# Fitting an antibody to a gamma-glutamylcyclotransferase family protein

A phenylalanine sits in a surface loop of our target, a gamma-glutamylcyclotransferase family protein from the PVC group of bacteria. With a nearby leucine, it forms a greasy patch in a site otherwise rich in arginines and acidic residues. The binder is an antibody Fv. All the structures and binding outcomes here are computed predictions, not measurements.

Target sequence: MTQRLFVYGTLKRGLSRHAALAGQRFLGPGRTQPHYRLYVVADFPGLVRVADGAGRSIRGEVWEVSEACLRRLDEIEGVADALFYRAPVELTPPFDDRPVLAYLYAAPVRRLREFPGDEWPYRSSHPAD

Starting design: VH: EVQLVESGGGLVQPGGSLRLSCAASGFTLNFISIHWVRQAPGKGLEWVASIFVSKEVTSYADSVKGRFTISADTSKNTAYLQMNSLRAEDTAVYYCARDGNHRDSDGKLLLVTYMAYWGQGTLVTVSS VL: DIQMTQSPSSLSASVGDRVTITCRASQSIEIQLAWYQQKPGKAPKLLIYSADDLQSGVPSRFSGSRSGTDFTLTISSLQPEDFATYYCQQNYDTPYTFGQGTKVEIK

The predicted pose of the binder on its target:
Amino acid sequence: MTQRLFVYGTLKRGLSRHAALAGQRFLGPGRTQPHYRLYVVADFPGLVRVADGAGRSIRGEVWEVSEACLRRLDEIEGVADALFYRAPVELTPPFDDRPVLAYLYAAPVRRLREFPGDEWPYRSSHPAD
Amino acid sequence: EVQLVESGGGLVQPGGSLRLSCAASGFTLNFISIHWVRQAPGKGLEWVASIFVSKEVTSYADSVKGRFTISADTSKNTAYLQMNSLRAEDTAVYYCARDGNHRDSDGKLLLVTYMAYWGQGTLVTVSS
Amino acid sequence: DIQMTQSPSSLSASVGDRVTITCRASQSIEIQLAWYQQKPGKAPKLLIYSADDLQSGVPSRFSGSRSGTDFTLTISSLQPEDFATYYCQQNYDTPYTFGQGTKVEIK
Repeated sequence: MTQRLFVYGTLKRGLSRHAALAGQRFLGPGRTQPHYRLYVVADFPGLVRVADGAGRSIRGEVWEVSEACLRRLDEIEGVADALFYRAPVELTPPFDDRPVLAYLYAAPVRRLREFPGDEWPYRSSHPAD
Repeated sequence: EVQLVESGGGLVQPGGSLRLSCAASGFTLNFISIHWVRQAPGKGLEWVASIFVSKEVTSYADSVKGRFTISADTSKNTAYLQMNSLRAEDTAVYYCARDGNHRDSDGKLLLVTYMAYWGQGTLVTVSS
Repeated sequence: DIQMTQSPSSLSASVGDRVTITCRASQSIEIQLAWYQQKPGKAPKLLIYSADDLQSGVPSRFSGSRSGTDFTLTISSLQPEDFATYYCQQNYDTPYTFGQGTKVEIK
């Protein structure tokens, strides 16, 4: 059994934790609906769902992953300790036709800065795609 | 009490290797960033590398990228800096430091991402 | 890379003096600035984080402030134990650069 996972941080291709997706299938670039904010936690981002009109559209990658991969990712993302939690994420086409999961940041954000770009780690927004 | 103790410094020839250790006590490494900061004799502070231990997210100064590797072993509560292809300009006192991340009385994780606690340093000398 | 420029490089002062040290970032770092104190032969000690938040156990004579990309560390009444070198550091983006330091000496 496989699931779709949206990754927006260090799990992306070419970034520091990408090896955790070894053997999984890349489906393509993806983008959230404008209901999210991206915070800088340390040298990695955290995605937070916010009220409509207060959020941004965040760019990332959509992967098809096994349940075994998800169990490993849950450990890496500190789900048992409420650093992140895994939940559905609202994406734009073409990845709006079935459920996609993401790791959302679970700890307080009050002392964190918002990431200034729409795609980690690039600090300026990309042109509209 | 939070304590960090560096070890593994010494004299090494150019091109050589050394592994520094940062033994932690009074806390666990989970949800903690460990940093290495160096100070050449008579000079200022220079950030070298960081790791957020639970996610194994690493970052490096350009001057050491490809030569140094930061890591952590949570079972030993110890962080490491593997230094390869050492050069004379790597001569410095190496400090390990941690952030101020902690859990409050309700168990919620609070992130204080500045270098709040420091070890005593270990000297690395790269000389022929 | 974000450059952190401290001024002055050194200063001489007497016990009881008000001392100010300035750190300028080469770009916006919002409030992502810390101040450290270092005495000879010792590790640095965190004084101020997030530009103006006092670290636990640090005397209230230390304070920080920000105006745009200019950050100031103030010691309201210099004490004998405050003669040290002071560094600012940004943690906005890697590399997490330090200023060159400011040595505070007895007059």

Binder residues carry H: or L: for the heavy or light chain, and target residues have no prefix. Numbering is sequential along each chain. Each candidate is built on and compared with the reference, the best design so far.

## 1. What does H:D106S + H:L110I do?

In the third heavy-chain loop, H:Asp106 has no steady partner and H:Leu110 rests on Pro108. The pair comes out ahead in the prediction and becomes the reference. Neither new residue holds a contact, though H:Phe52 now reaches Ala42. The cause of the gain is unclear.

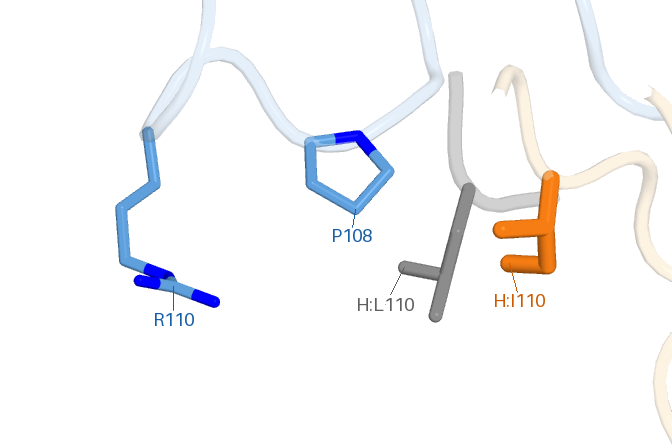
H:L110I is shown with the old side chain gray, the new one orange, and target residues Pro108 and Arg110 blue. Each close-up shows one of several predicted models, with close polar atoms joined by dashes; the text counts only contacts that most of the models share.

## 2. How does L:D52F fare?

L:Asp52, in the second light-chain loop, makes no lasting contact. The mutation is predicted to be harmless but no help, so the reference stays. The phenylalanine finds no partner either.

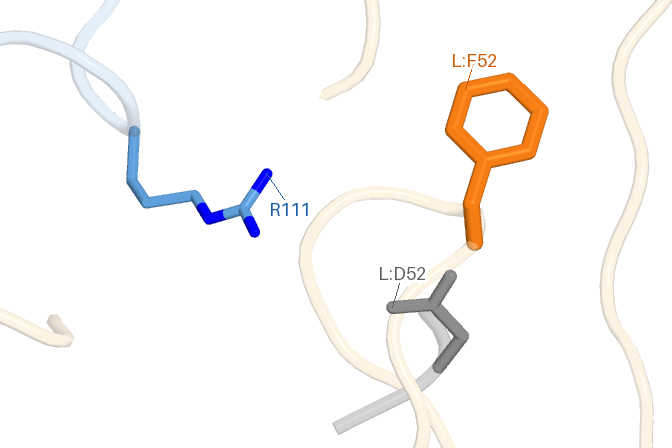
L:D52F is shown with target Arg111.

## 3. What happens with H:S54T + H:K55R + H:R103D?

In the second heavy-chain loop, H:Ser54 and H:Lys55 make backbone hydrogen bonds to Arg17 and Ser16, respectively. The lysine also touches Thr10 and Phe44 and pairs with Glu77, while H:Arg103 forms a salt bridge with Asp81.

The calculation strongly disfavors this candidate, and it is dropped. No reliable binding arrangement emerges. Repulsion between H:Asp103 and Asp81 is plausible, but any of the three mutations could be responsible.

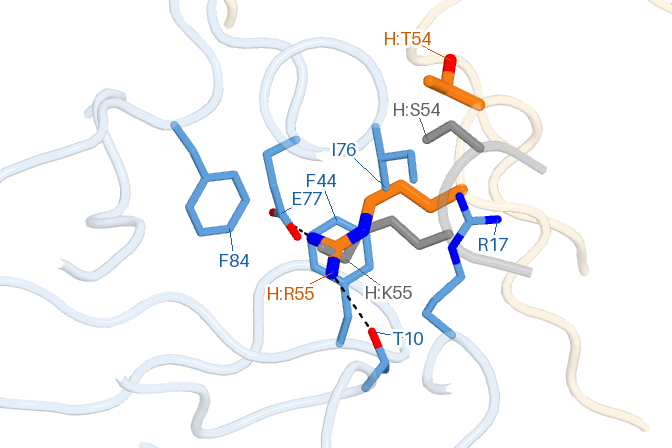
H:S54T + H:K55R appear among target Thr10, Arg17, Phe44, Ile76, Glu77 and Phe84.

## 4. What does H:E56L change?

H:Glu56 lies against Arg17 and forms a salt bridge with it. Leucine comes out far ahead in the prediction and is kept. It still lies against Arg17, while H:Val57 slips off Phe44. Leucine may suit arginine's hydrocarbon stem, and an exposed salt bridge often barely repays the cost of shedding water.

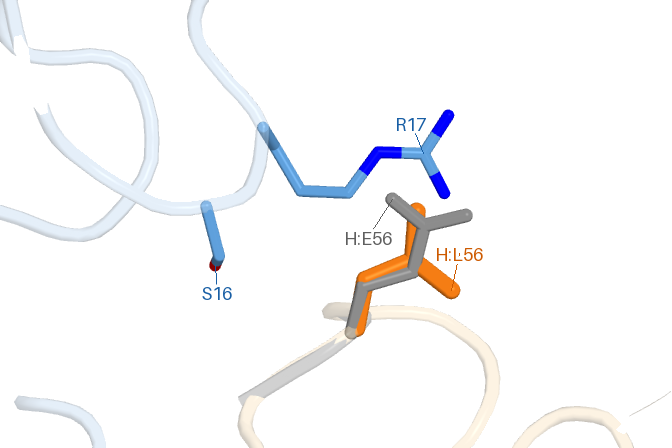
H:E56L sits beside target Ser16 and Arg17.

## 5. What follows from H:H102Y + H:T113P + L:Q32H?

H:His102 has no steady contact, H:Thr113 grazes Val41 and Ala42, and L:Gln32 brushes Arg113. The calculation favors the trio, which carries forward.

L:His32 settles against Leu112 and Arg113, whereas H:Tyr102 stays free and H:Pro113 only grazes Val41. Elsewhere, H:Val57 regains Phe44, H:Lys108 meets Ala107, and L:Asp93 pairs with Arg113. Histidine packing or loop stiffening by proline might help, but neither is tested alone.

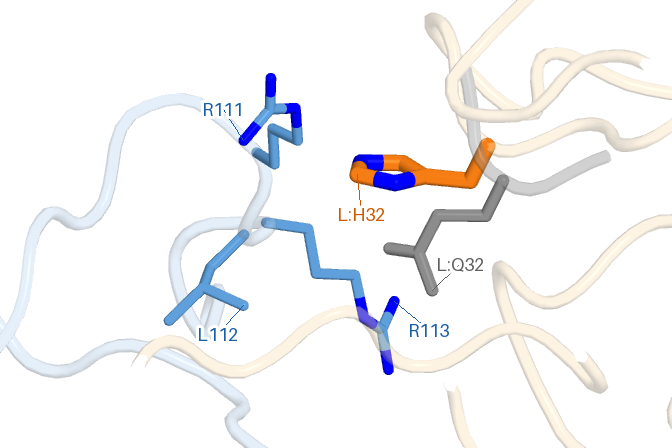
L:Q32H is drawn with target Arg111, Leu112 and Arg113.

## 6. How does H:L29I + H:T58I + H:K108N + L:D93E compare?

H:Leu29 has no stable partner, and H:Thr58 skims Asp43. H:Lys108 touches Ala82 and Ala107 and hydrogen-bonds to the Ala106 backbone. L:Asp93 pairs with Arg113 and Arg123.

By the model, this candidate is more likely to bind, and it becomes the reference. Of the new residues, only L:Glu93 holds a contact, a salt bridge to Arg123. Several Asp81 interactions disappear, but H:Phe52 gains Leu83, H:Leu109 gains Ala107, and H:Leu111 gains Leu112. That nonpolar packing may outweigh the losses.

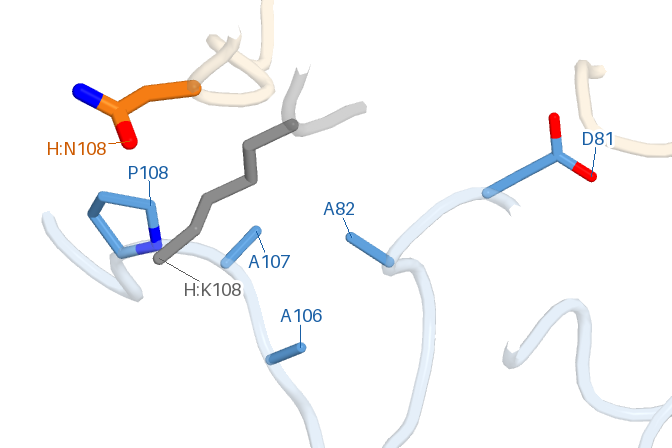
H:K108N appears with target Asp81, Ala82, Ala106, Ala107 and Pro108.

## 7. What about H:S54D + L:I31V + L:S50G?

H:Ser54 hydrogen-bonds to Arg17 and the Ile76 backbone, while L:Ile31 and L:Ser50 lean on Arg111. The candidate falls far behind in the prediction and is set aside. The binder shifts, and all three positions lose their contacts. Aspartate cannot replace serine's hydroxyl as a hydrogen-bond donor, and the smaller light-chain residues may fall short of Arg111.

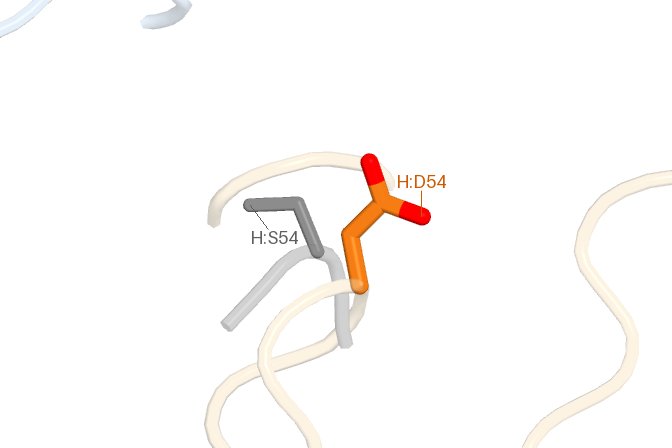
H:S54D is shown with the old binder laid onto the new pose and no target residue close enough to draw.

## 8. Where does H:L56Q + H:R103N lead?

H:Leu56 rests on Arg17, and H:Arg103 hydrogen-bonds to the Asp81 backbone. The pair is predicted to be harmful, so the reference stands. Glutamine still meets Arg17, but asparagine hardly reaches Asp81. Added polarity at H:56 or lost reach at H:103 could explain the decline.

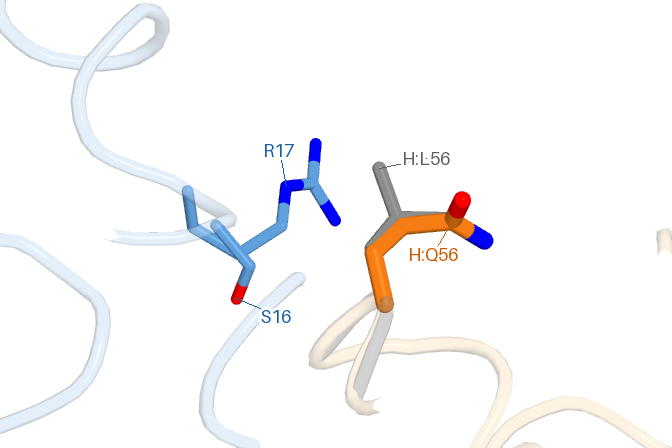
H:L56Q is shown beside target Ser16 and Arg17.

## 9. What comes of H:F31K + H:R103N + L:Y92W?

H:Phe31 covers Gly78 and Asp81, H:Arg103 bonds to the Asp81 backbone, and L:Tyr92 holds Arg113 through packing and a backbone hydrogen bond. This set is heavily disfavored by the calculation and discarded.

H:Lys31 gains a salt bridge to Asp81, but H:Asn103 only brushes that residue, and L:Trp92 touches Arg113 without the hydrogen bond. The binder moves, and H:Phe52 loses Leu83. The new charge pair apparently cannot compensate.

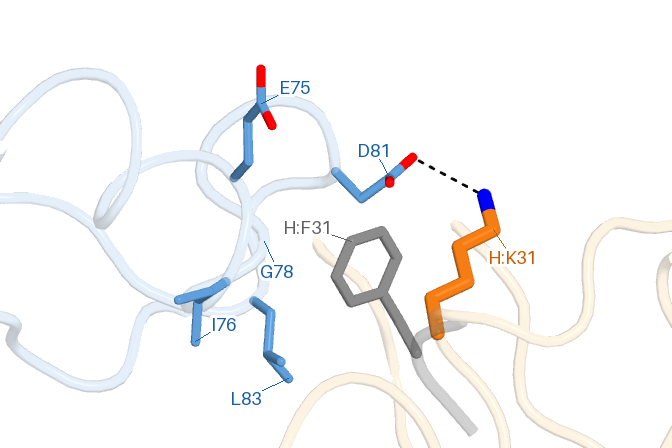
H:F31K appears with target Glu75, Ile76, Gly78, Asp81 and Leu83.

## 10. Does H:I110V make a difference?

H:Ile110 has no steady contact. Valine is predicted to be helpful and joins the reference. It merely grazes Ala107, but H:Arg103 recovers its Asp81 salt bridge and H:Asn108 bonds to the Ala106 backbone, while H:Leu109 and H:Leu111 give up some packing. The smaller side chain may let the loop reseat itself.

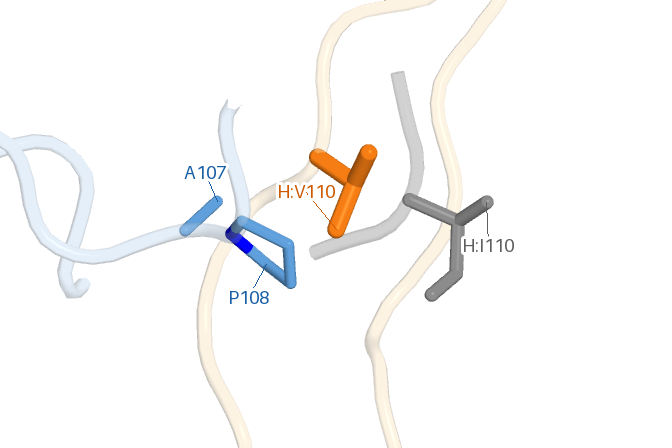
H:I110V is drawn near target Ala107 and Pro108.

## 11. How does the site respond to H:F52W?

H:Phe52 nestles against Ala42, Phe44 and Leu83. With tryptophan, the model finds binding much less likely, so phenylalanine stays. The larger ring keeps those partners, but H:Ser54 loses its bond to Ile76, H:Lys55 leaves Thr10, and H:Asn108 loses its bond to Ala106. Extra bulk probably displaces the surrounding loops.

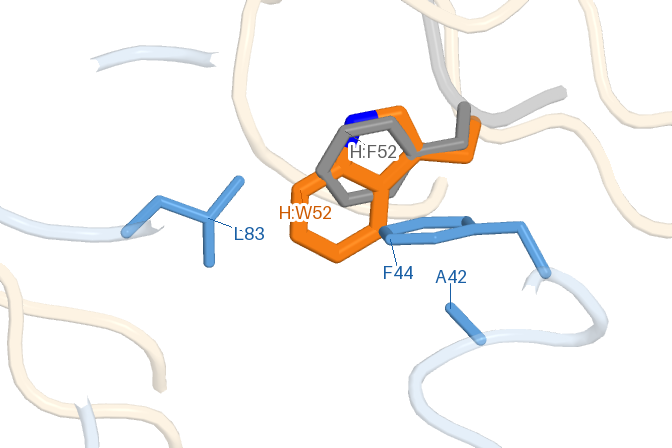
H:F52W faces target Ala42, Phe44 and Leu83.

## 12. And to H:F52V?

Here valine replaces the same ring on Ala42, Phe44 and Leu83. It comes out far behind in the prediction and is not kept. Valine reaches only Phe44, and the neighboring contacts with Ile76 and Thr10 vanish again. Together, these two candidates suggest a patch sized for phenylalanine.

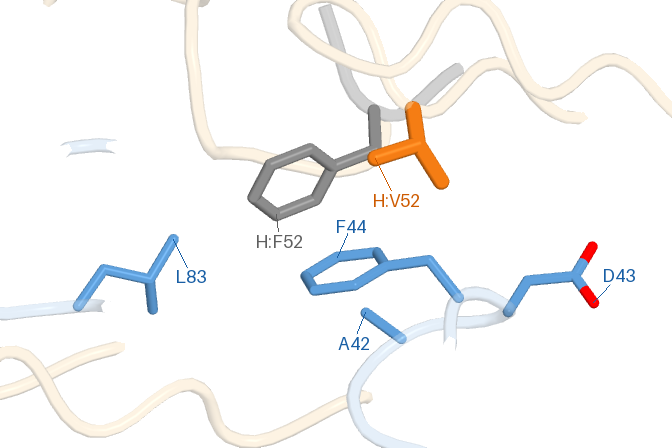
H:F52V is shown with target Ala42, Asp43, Phe44 and Leu83.

## 13. What is the effect of H:N108H?

H:Asn108 lies against Ala106 and Ala107 and hydrogen-bonds to the Ala106 backbone. Histidine comes out about level in the prediction, leaving the reference unchanged. It touches both alanines without the hydrogen bond, suggesting that this bond adds little.

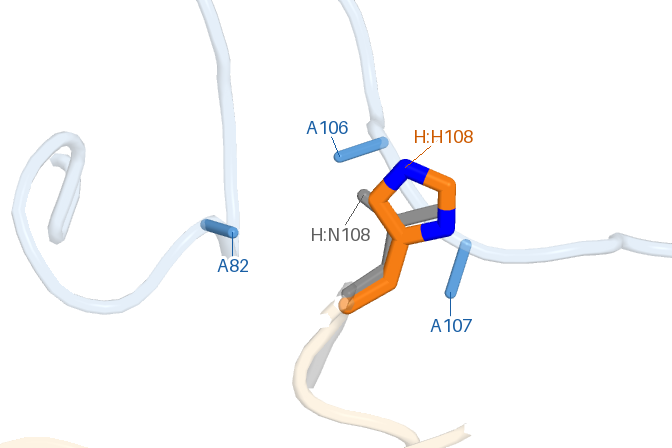
H:N108H appears with target Ala82, Ala106 and Ala107.

## 14. What does H:V57I bring?

H:Val57 sits against Asp43 and Phe44. Isoleucine is predicted to be very harmful, and valine remains. The new side chain keeps both partners and adds Thr10, so the contacts do not explain the result. Crowding is one possibility.

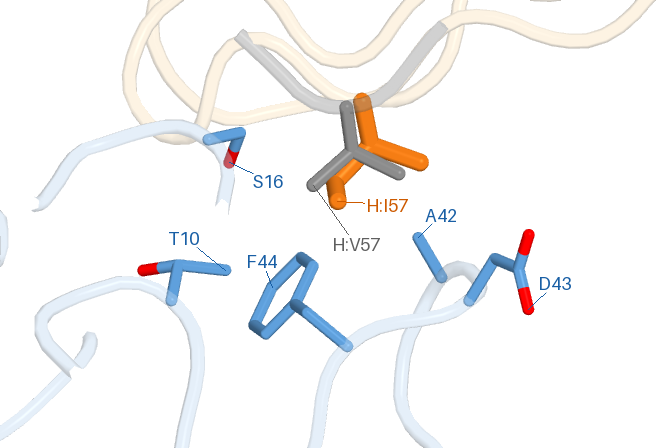
H:V57I is drawn among target Thr10, Ser16, Ala42, Asp43 and Phe44.

## 15. How does H:N108V turn out?

This mutation removes the asparagine that bonds to Ala106 and touches both it and Ala107. The calculation shows no real preference, so the reference holds. Valine preserves the packing, again suggesting a dispensable hydrogen bond.

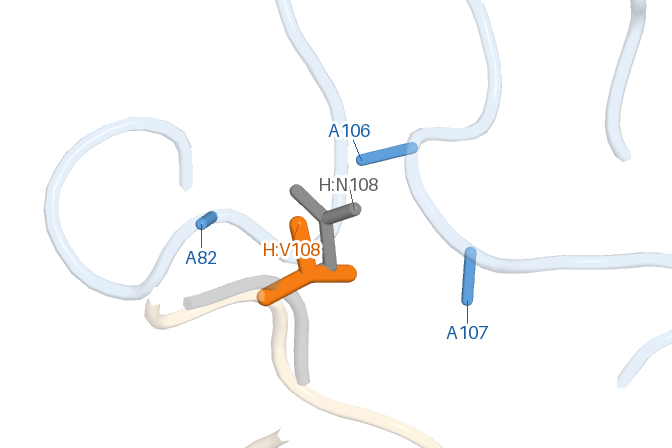
H:N108V is shown near target Ala82, Ala106 and Ala107.

## What this target wants

The best design is candidate 10, which comes out far ahead of the start in the prediction and has a confidently modeled interface. It carries H:L29I + H:E56L + H:T58I + H:H102Y + H:D106S + H:K108N + H:L110V + H:T113P + L:Q32H + L:D93E.

Final design: VH: EVQLVESGGGLVQPGGSLRLSCAASGFTINFISIHWVRQAPGKGLEWVASIFVSKLVISYADSVKGRFTISADTSKNTAYLQMNSLRAEDTAVYYCARDGNYRDSSGNLVLVPYMAYWGQGTLVTVSS VL: DIQMTQSPSSLSASVGDRVTITCRASQSIEIHLAWYQQKPGKAPKLLIYSADDLQSGVPSRFSGSRSGTDFTLTISSLQPEDFATYYCQQNYETPYTFGQGTKVEIK

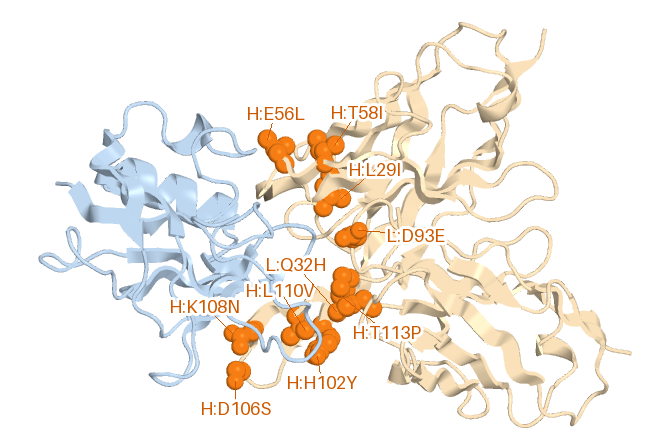
The final complex shows the target in pale blue, the binder in pale orange, and side chains changed from the start as orange spheres.

Above all, the predictions favor a closely fitted second heavy-chain loop: phenylalanine at H:52 on Ala42, Phe44 and Leu83, leucine over glutamate at H:56 against Arg17, and valine at H:57 beside Phe44. In the third loop, they prefer valine to isoleucine at H:110 and accept asparagine, histidine or valine at H:108.

Grouped mutations give less direct support for keeping H:Ser54's hydroxyl near Ile76, H:Lys55's charge at Glu77, and H:Phe31 and H:Arg103 at Asp81. The favored light chain meets Arg111, Arg113 and Arg123 with packing from L:Ile31, L:His32 and L:Tyr92 and negative charge from L:Asp52, L:Asp53 and L:Glu93.

The clearest thing to avoid, by these predictions, is resizing the side chains at H:52 and H:57. Beside Phe44, even one extra carbon can be costly.